How does an antibody grip a surface where acidic and basic side chains sit close together, with a hydrophobic patch alongside? A charge that suits one residue may repel its neighbour, and burying a polar group means stripping away its water. That is the problem posed by this mostly helical site on a DUF2267 domain-containing protein from Ferrovibrio.

Here is the target: MAMNEEEQSKVTRESFVATWEALINGGVSREIVAAIAMSMALAELTSLFGKAVTAHGLEKLPDTIRSGAFDAKK

And here is the starting antibody Fv: VH: QVQLVQSGAEVKKPGASVKVSCKAFGYIITDYNIHWVRQAPGQGLEWVGWIDPNTGITRYAQKFQGRVTMTRDTSISTAYMELSRLRSDDTAVYYCARPLYQWIDALGSWGQGTMVTVSS VL: DIQMTQSPSSVSASVGDRVTIACQASQYISSYLNWYQQRPGKAPQLLIYAASQLHSGVPSRFSGSGSGTDFTLTINSLQPEDFATYYCQQDKRLPWTFGGGTKLEIK

Computed backbone of the complex, before any changes:
């Protein structure tokens, strides 16, 4: 059975968190982990949607950052 | 199968407040902003504002600033819009909606709408 | 605020016809233009995003074009289920704004 969106998101988040933590604990810098993750994501989005759509969505990223969407949360 | 299910119709008197709920199914509510859009009878669509359910950060259209409050309860996957000091021209269907993707703001999923009637 | 002007406000057409709907922005919005369909008594549904990208599940008879300030939605070979109201909407700059709508009616 194919996973629905909620199941896919949960599995993906859990797996990325576990892998991210393992790399950090193994001595990889957070900067390198983040840079590689972003590069892989951009490549995949470009493959899935093409350059124009990917660029279209990314052009709003500065405003999203400024809005606080990625700020640390407690 | 993303779904947004809204609370039922409301009838209010001028000066009252209304709080509309929007429950998210099929995705994790903190992954996407929730937008609110209204439509007066026989009229077009008007953006009210959005909330980021992860952070609680909101942005409102200027005409609603000071009268609208958007909140959420992530434990029950629900967003809320409260509009105060109601007037007859607030009579409208209020929709919640979610963007198509996290990086594309076009509204890909919509709630069924909540009719709010403000009697004059 | 960026004002969105749709024309015409209504169109009367027959099944099989080709219909075009225009949308003009008061400021440059690149390709940050979306089209929605609203059937009577229903919520709007996304048809096209980023000016020309067809949303998943939307029939290929719908197409969008334009960039900058002038945009067009085209429906080829009109079907009975296409009689609805159509809205353009810009998502370049807050507040997001919609066109006044175009009601497509059966002739």
């Amino acid at each position: 059975m194919a996973m629905n969106e909620e199941e896919q998101s949960k599995v993906t988040r859990e797996s990325f968190v576990a892998t991210w933590e393992a790399l950090i604990n193994g001595g990889v810098s957070r900067e390198i982990v983040a840079a590689i993750a972003m590069s892989m994501a951009l490549a995949e989005l470009t493959s899935l949607f093409g350059k124009a759509v990917t660029a279209h969505g990314l052009e709003k990223l500065p405003d999203t950052i400024r809005s606080g969407a990625f700020d640390a949360k407690k | 199968q993303v779904q947004l299910v809204q609370s039922g119709a409301e009838v209010k008197k001028p000066g009252a407040s209304v709080k509309v709920s929007c429950k998210a199914f099929g995705y994790i509510i903190t992954d996407y902003n929730i937008h609110w859009v209204r439509q007066a009878p026989g009229q077009g669509l008007e953006w009210v504002g959005w909330i980021d359910p992860n952070t609680g950060i909101t942005r409102y259209a200027q005409k609603f600033q000071g009268r609208v409050t958007m909140t959420r309860d992530t434990s029950i996957s629900t967003a809320y819009m409260e509009l105060s000091r109601l007037r007859s021209d607030d009579t409208a269907v209020y929709y919640c909606a979610r963007p198509l993707y996290q990086w594309i703001d076009a509204l890909g999923s919509w709630g069924q709408g909540t009719m709010v009637t403000v009697s004059s | 605020d960026i004002q969105m002007t749709q024309s015409p406000s209504s169109v009367s057409a027959s099944v099989g016809d080709r219909v075009t709907i225009a949308c003009q922005a008061s400021q440059y919005i690149s390709s940050y233009l979306n089209w929605y369909q609203q059937r009577p008594g229903k919520a709007p549904q996304l048809l096209i995003y980023a000016a020309s990208q067809l949303h998943s599940g939307v029939p290929s008879r719908f197409s969008g074009s334009g960039s900058g300030t002038d945009f067009t939605l085209t429906i080829n070979s009109l079907q009975p289920e296409d009689f609805a109201t159509y809205y353009c909407q810009q998502d370049k700059r807050l507040p997001w704004t919609f066109g006044g709508g175009t009601k497509l009616e059966i002739k």

Every structure and effect here is predicted, and none rests on a binding measurement. Antibody residues are marked HC or LC, for heavy or light chain, and numbered sequentially along each chain; unmarked residues are the target's. Each variant is built from, and compared with, the best design so far, the incumbent.

We begin with LC Ser31→Asp/Tyr32→Phe in CDR-L1. The serine grazes His56, while the tyrosine lies against His56 and Lys60 and hydrogen-bonds to Glu59 and the His56 backbone. The pair is predicted to boost binding, and becomes the incumbent. The phenylalanine rests on His56, Glu59 and Lys60, the aspartate hydrogen-bonds to His56, and HC Tyr32 gains a bond to Glu5. These gains may outweigh both the lost hydroxyl and the aspartate's closeness to the like-charged Glu59.

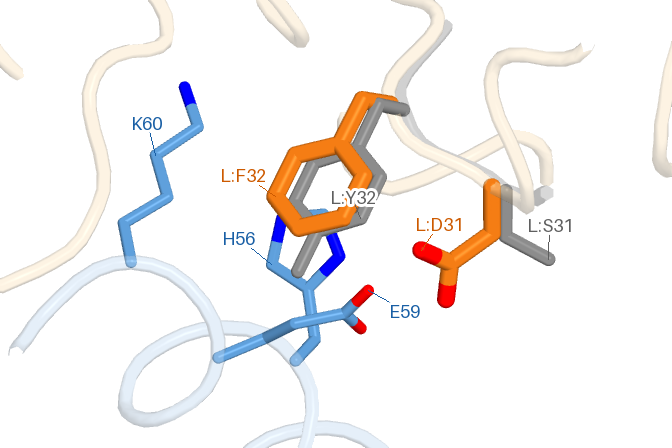
LC Ser31→Asp/Tyr32→Phe beside His56, Glu59 and Lys60, with old side chains gray, new ones orange and target residues blue. Dashes in these pictures mark polar contacts in a single prediction; the text goes by what most predictions agree on, which may be fewer bonds.

Next comes LC Asp31→Asn/Phe32→His/Gln53→Thr, changing those same neighbours of His56 and a glutamine that touches Val53. It is predicted to diminish binding. The asparagine still bonds to His56, the threonine still meets Val53, and the histidine bonds to His56 and Glu59 but leaves Lys60. Added hydrogen bonds may not repay lost packing.

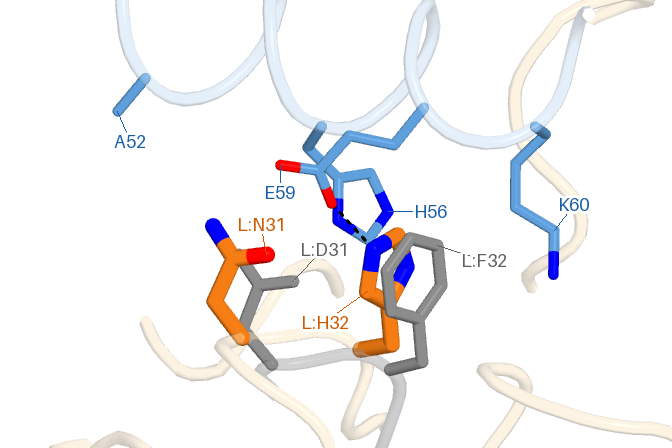
LC Asp31→Asn/Phe32→His near His56, Glu59 and Lys60.

HC Tyr101→Phe/Asp105→Gln with LC Lys92→Tyr alters a ring against Phe49 and the salt bridges to Lys60 and Glu59, respectively. The prediction is diminished binding. The Phe49 contact survives, but neither neutral replacement for a charged residue holds the target steadily. Losing the bridges probably costs more than HC Trp103 recovers through new contacts with Thr54 and Leu58.

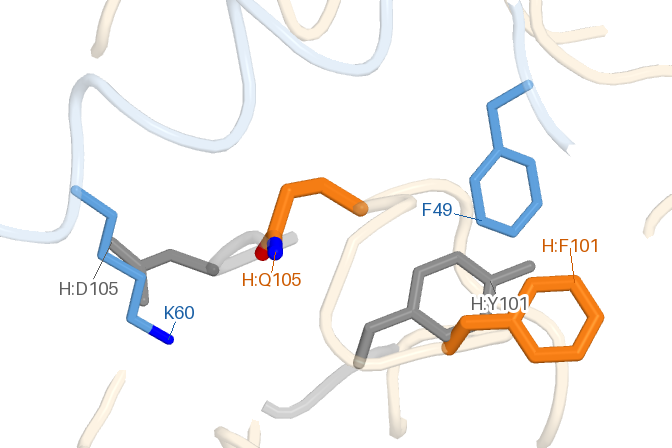
HC Tyr101→Phe/Asp105→Gln with Phe49 and Lys60.

Now take HC Trp103→Leu with LC Phe32→Leu. The tryptophan, in CDR-H3, covers Leu45, Phe49, Val53 and Gly57; the phenylalanine covers His56, Glu59 and Lys60. This variant is predicted to diminish binding sharply, and no reliable bound arrangement emerges. Leucine is hydrophobic too, but perhaps cannot replace a broad, flat ring at one or both positions.

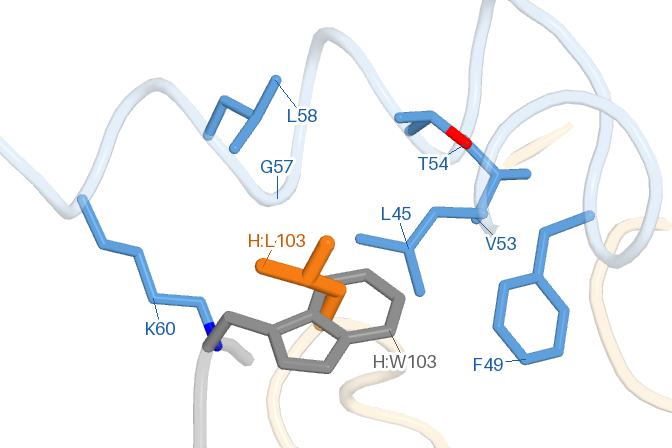
HC Trp103→Leu amid Leu45, Phe49, Val53 and Gly57.

In CDR-H2 we have HC Asp52→Asn/Asn54→Asp/Thr55→Val. The original asparagine hydrogen-bonds to Lys73, and the other two skim Ala69. Together the mutations are predicted to boost binding, and all are carried forward. HC Asp54 now forms a salt bridge with Lys73, while its mutated neighbours remain peripheral. Charge pairing is a plausible cause, though it is not tested alone.

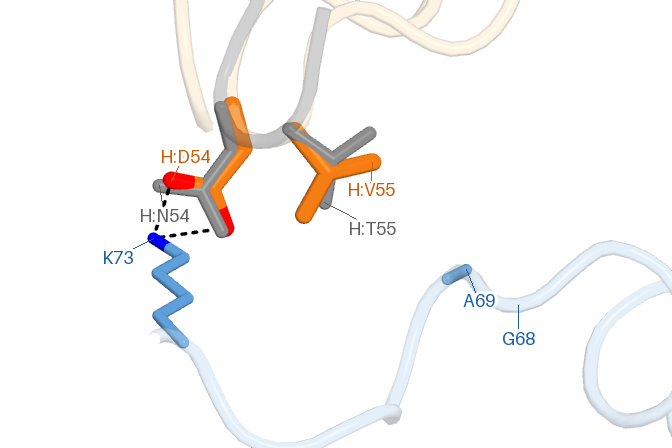
HC Asn54→Asp/Thr55→Val beside Gly68, Ala69 and Lys73.

What about HC Ile28→Lys/Asp31→Asn/Asp54→Gln? The isoleucine leans on Glu6 and Lys10, HC Asp31 engages Ser9 and Arg13, and HC Asp54 pairs with Lys73. Predicted binding is greatly diminished. The amides only brush Arg13 and Lys73, and the new lysine sits near Arg13. Trading salt bridges for repulsion likely suits these basic residues poorly.

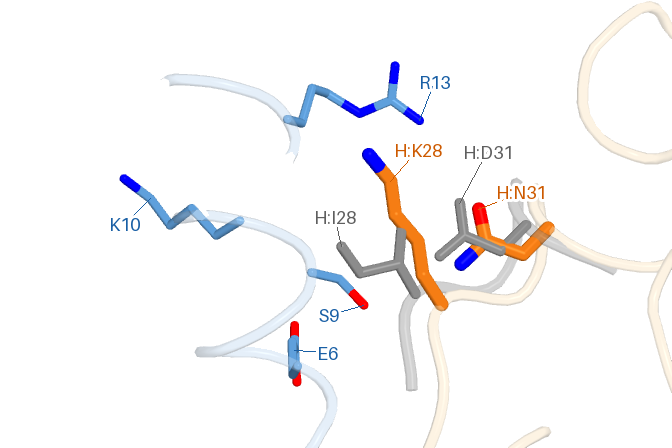
HC Ile28→Lys/Asp31→Asn with Glu6, Ser9, Lys10 and Arg13.

Consider HC Ile34→Val/Tyr101→Arg with LC Ser30→Lys. Of the old residues, only the tyrosine has a stable partner, Phe49. This combination is predicted to boost binding and takes over as incumbent. The lysine makes a salt bridge to Glu59, the arginine keeps the packing against Phe49, and the valine stays off the target. The new bridge offers the simplest explanation, but the credit cannot be divided.

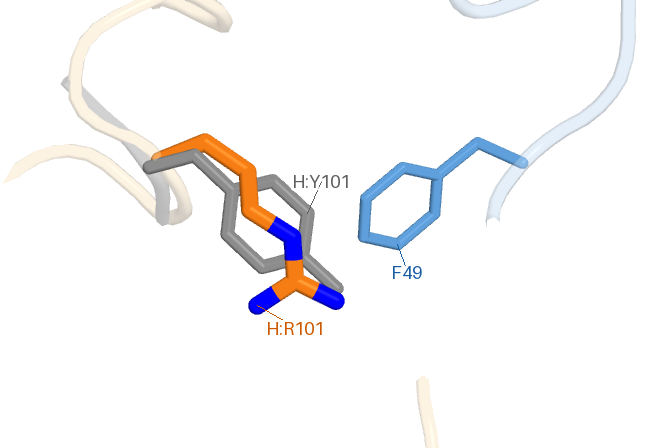
HC Tyr101→Arg beside Phe49.

HC Val55→Thr with LC Phe32→His/His55→Asp changes a valine at the fringe of Ala69 and Lys73, the ring over His56, Glu59 and Lys60, and a histidine without lasting contact. It is predicted to diminish binding. LC His32 bonds to Glu59 but gives up Lys60, LC Lys92 loses its bridge, and LC Asp31 now lies near Glu59. Poorer packing and charge balance could both contribute.

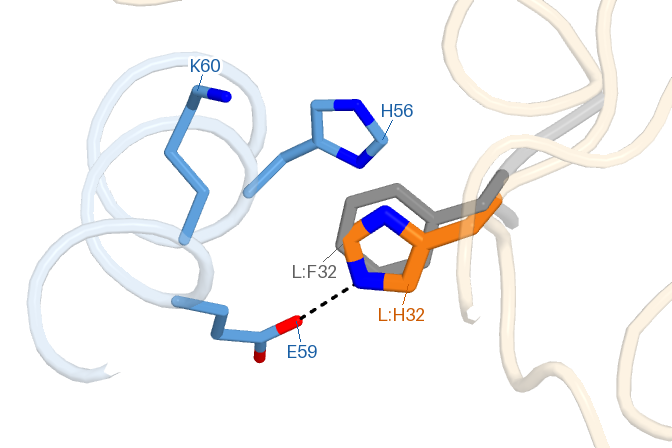
LC Phe32→His against His56, Glu59 and Lys60.

HC Arg101→Tyr with LC Lys30→Ser/Phe32→Tyr restores starting residues at positions touching Phe49, Glu59 and the stretch from His56 to Lys60. The reversions are predicted to diminish binding. Phe49 stays covered and LC Tyr32 regains its hydrogen bonds, but Glu59 loses its bridges to LC Lys30 and LC Lys92. That glutamate seems to prefer charged partners.

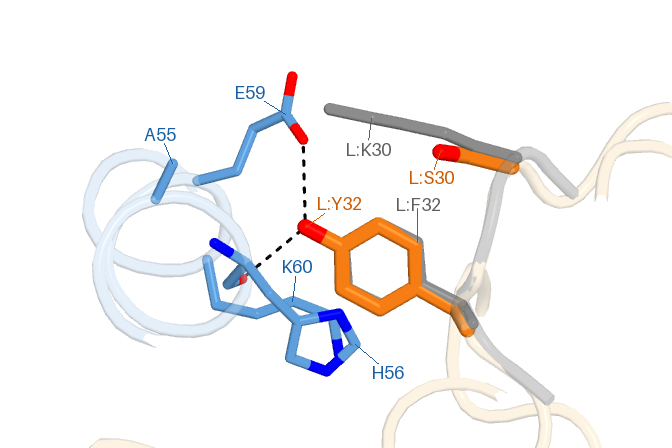
LC Lys30→Ser/Phe32→Tyr near His56, Glu59 and Lys60.

LC Lys30→Asn/Phe32→Thr/Asp91→Ser replaces the lysine paired with Glu59, the nearby ring, and an aspartate with a backbone hydrogen bond to Lys60. Here predicted binding diminishes steeply. The backbone bond persists, but the asparagine offers Glu59 only a hydrogen bond, and the threonine reaches only His56. Lost charge and lost surface probably add up.

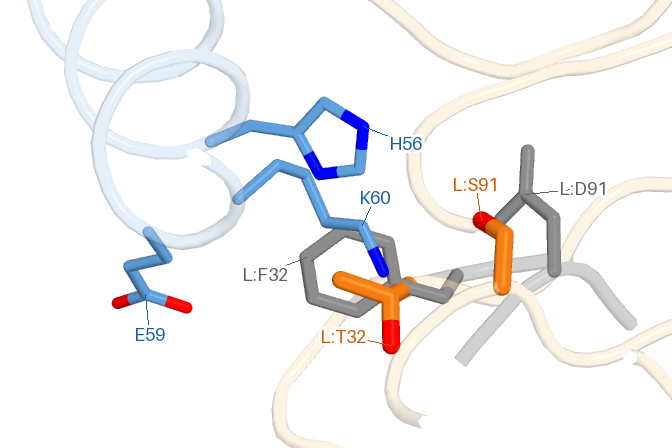
LC Phe32→Thr/Asp91→Ser with His56, Glu59 and Lys60.

In HC Tyr27→Gln with LC Asp31→Tyr/Gln53→Tyr, the outgoing residues touch Glu5, His56 and Val53, respectively. The variant is predicted to diminish binding substantially. The new tyrosines retain the packing, with LC Tyr31 bonding to Glu59 instead of His56. However, the glutamine merely grazes Glu6 and LC Lys92 loses its bridge, losses that may explain the decline.

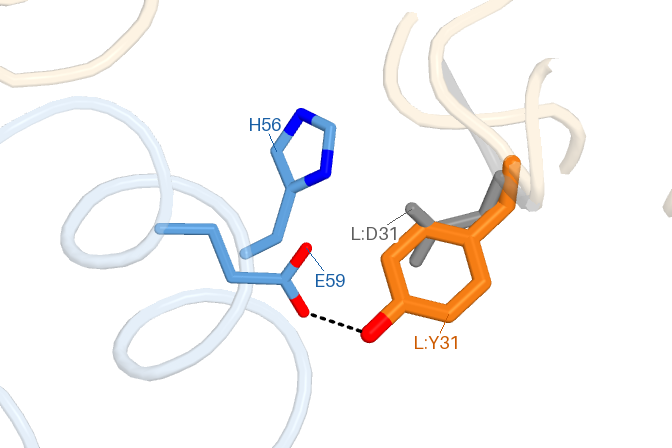
LC Asp31→Tyr beside His56 and Glu59.

HC Ile29→Phe with LC Asp31→Asn/Gln53→Thr changes an isoleucine with no regular target partner and the residues facing His56 and Val53. Diminished binding is predicted. Both LC replacements keep their contacts, yet HC Tyr27 leaves Glu5 and HC Asp31 loses its bond to Ser9. The bulkier phenylalanine might shift CDR-H1, though the missing LC charge could also matter.

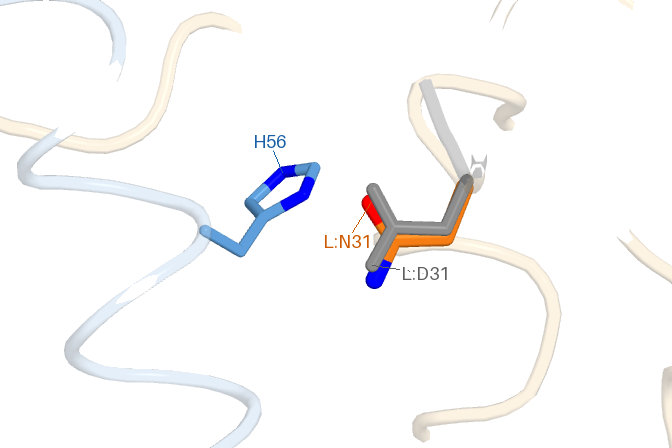
LC Asp31→Asn next to His56.

HC Ile29→Leu with LC Phe32→Tyr revisits that isoleucine and the ring on His56, Glu59 and Lys60. Predicted binding is essentially unchanged, so the incumbent stays. The tyrosine bonds to Glu59 and the His56 backbone, and LC Asp91 gains a bridge to Lys60 as LC Lys92 loses its own to Glu59. These exchanges may roughly cancel, suggesting that either ring can serve.

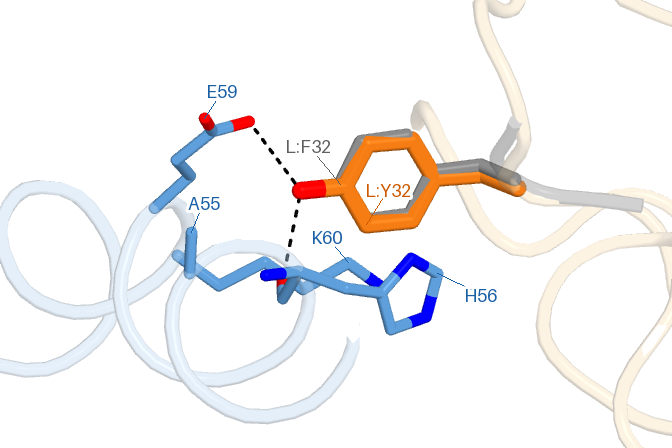
LC Phe32→Tyr with Ala55, His56, Glu59 and Lys60.

Turn to HC Arg101→Tyr with LC Asp31→Asn/Phe32→His, affecting the arginine on Phe49 and the pair around His56. This is predicted to diminish binding severely. Most contacts survive, and the histidine hydrogen-bonds to Glu59 while LC Lys92 loses its bridge there. That loss may contribute, but the contacts do not explain so large a fall.

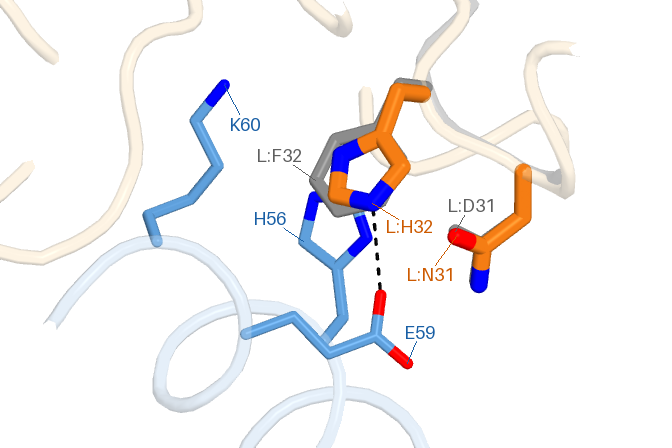
LC Asp31→Asn/Phe32→His facing His56, Glu59 and Lys60.

HC Tyr27→Arg with LC Tyr49→Lys/Asp91→Gly replaces the ring on Glu5, a framework tyrosine skimming Val53, and the aspartate bonded to Lys60. These mutations are predicted to diminish binding greatly, leaving no trustworthy placement on the target. Without contacts to read, we can only speculate that lost rings or a flexible glycine unsettle the loops.

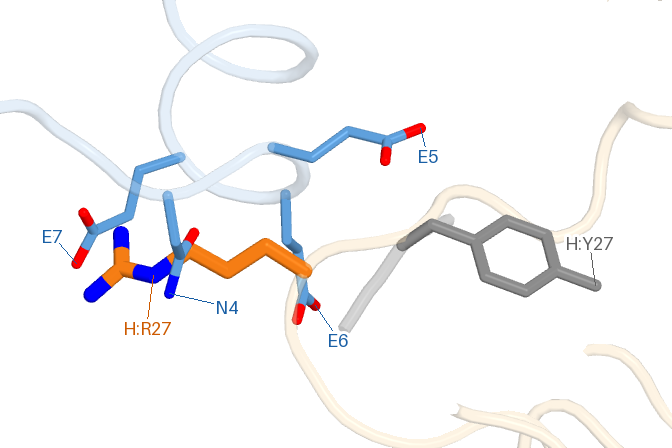
HC Tyr27→Arg, laid onto the incumbent's pose, near Asn4, Glu5, Glu6 and Glu7.

HC Asn52→Lys/Arg59→His with LC Tyr49→Ile involves residues that lightly touch Ala69, Ser67 and Val53, respectively. The variant is predicted to diminish binding by a wide margin. The lysine settles against Ala69, the histidine has no lasting contact, and the isoleucine still brushes Val53. These modest contact changes do not account for the outcome.

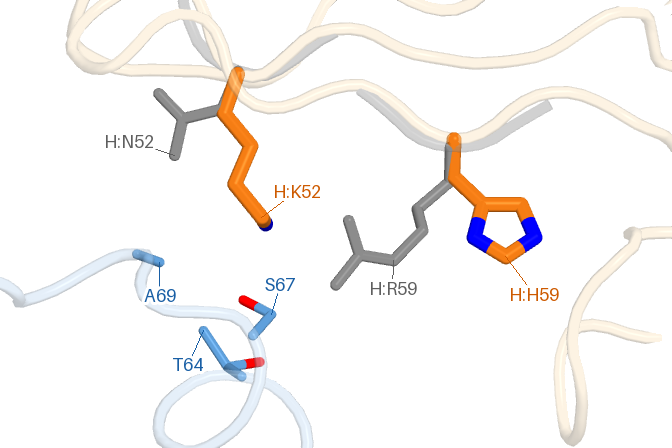
HC Asn52→Lys/Arg59→His with Thr64, Ser67 and Ala69.

The best design overall therefore carries HC Ile34→Val/Asp52→Asn/Asn54→Asp/Thr55→Val/Tyr101→Arg and LC Ser30→Lys/Ser31→Asp/Tyr32→Phe. Together these are predicted to boost binding far beyond the start, with moderate confidence in the modelled interface.

Its sequence is: VH: QVQLVQSGAEVKKPGASVKVSCKAFGYIITDYNVHWVRQAPGQGLEWVGWINPDVGITRYAQKFQGRVTMTRDTSISTAYMELSRLRSDDTAVYYCARPLRQWIDALGSWGQGTMVTVSS VL: DIQMTQSPSSVSASVGDRVTIACQASQYIKDFLNWYQQRPGKAPQLLIYAASQLHSGVPSRFSGSGSGTDFTLTINSLQPEDFATYYCQQDKRLPWTFGGGTKLEIK

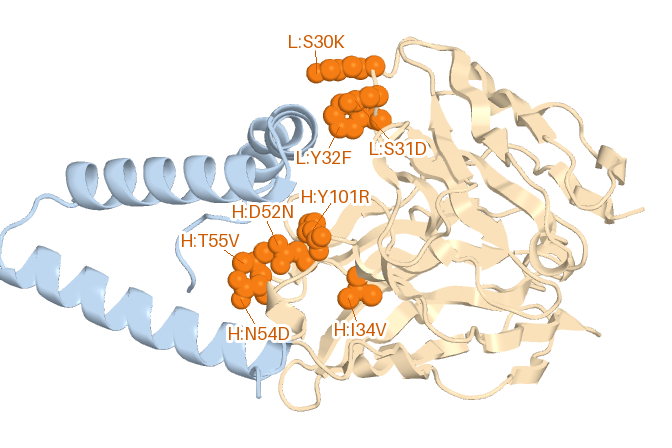
The whole final complex, with the target pale blue, the antibody pale orange and side chains that differ from the start as orange spheres.

So what does this target want? Because the mutations come in groups, individual preferences remain inferences. The predictions favor broad aromatic packing: HC Trp103 over Leu45, Phe49 and Gly57, phenylalanine or tyrosine at LC 32 against His56 and Lys60, and HC Tyr27 on Glu5. Around these they favor matched charges, with HC Asp31 facing Arg13, HC Asp54 facing Lys73, HC Asp105 facing Lys60, and LC Lys30 and LC Lys92 facing Glu59. HC Arg98, never varied, pairs with Glu5, while LC Asp31 hydrogen-bonds to His56.

The predictions argue against shrinking those rings, putting histidine at LC 32, neutralizing the salt bridges or bringing positive charge near Arg13. They also suggest caution with LC Tyr49, despite its slight contact. Above all, they favor keeping rings packed and charges paired over trading either for an extra hydrogen bond.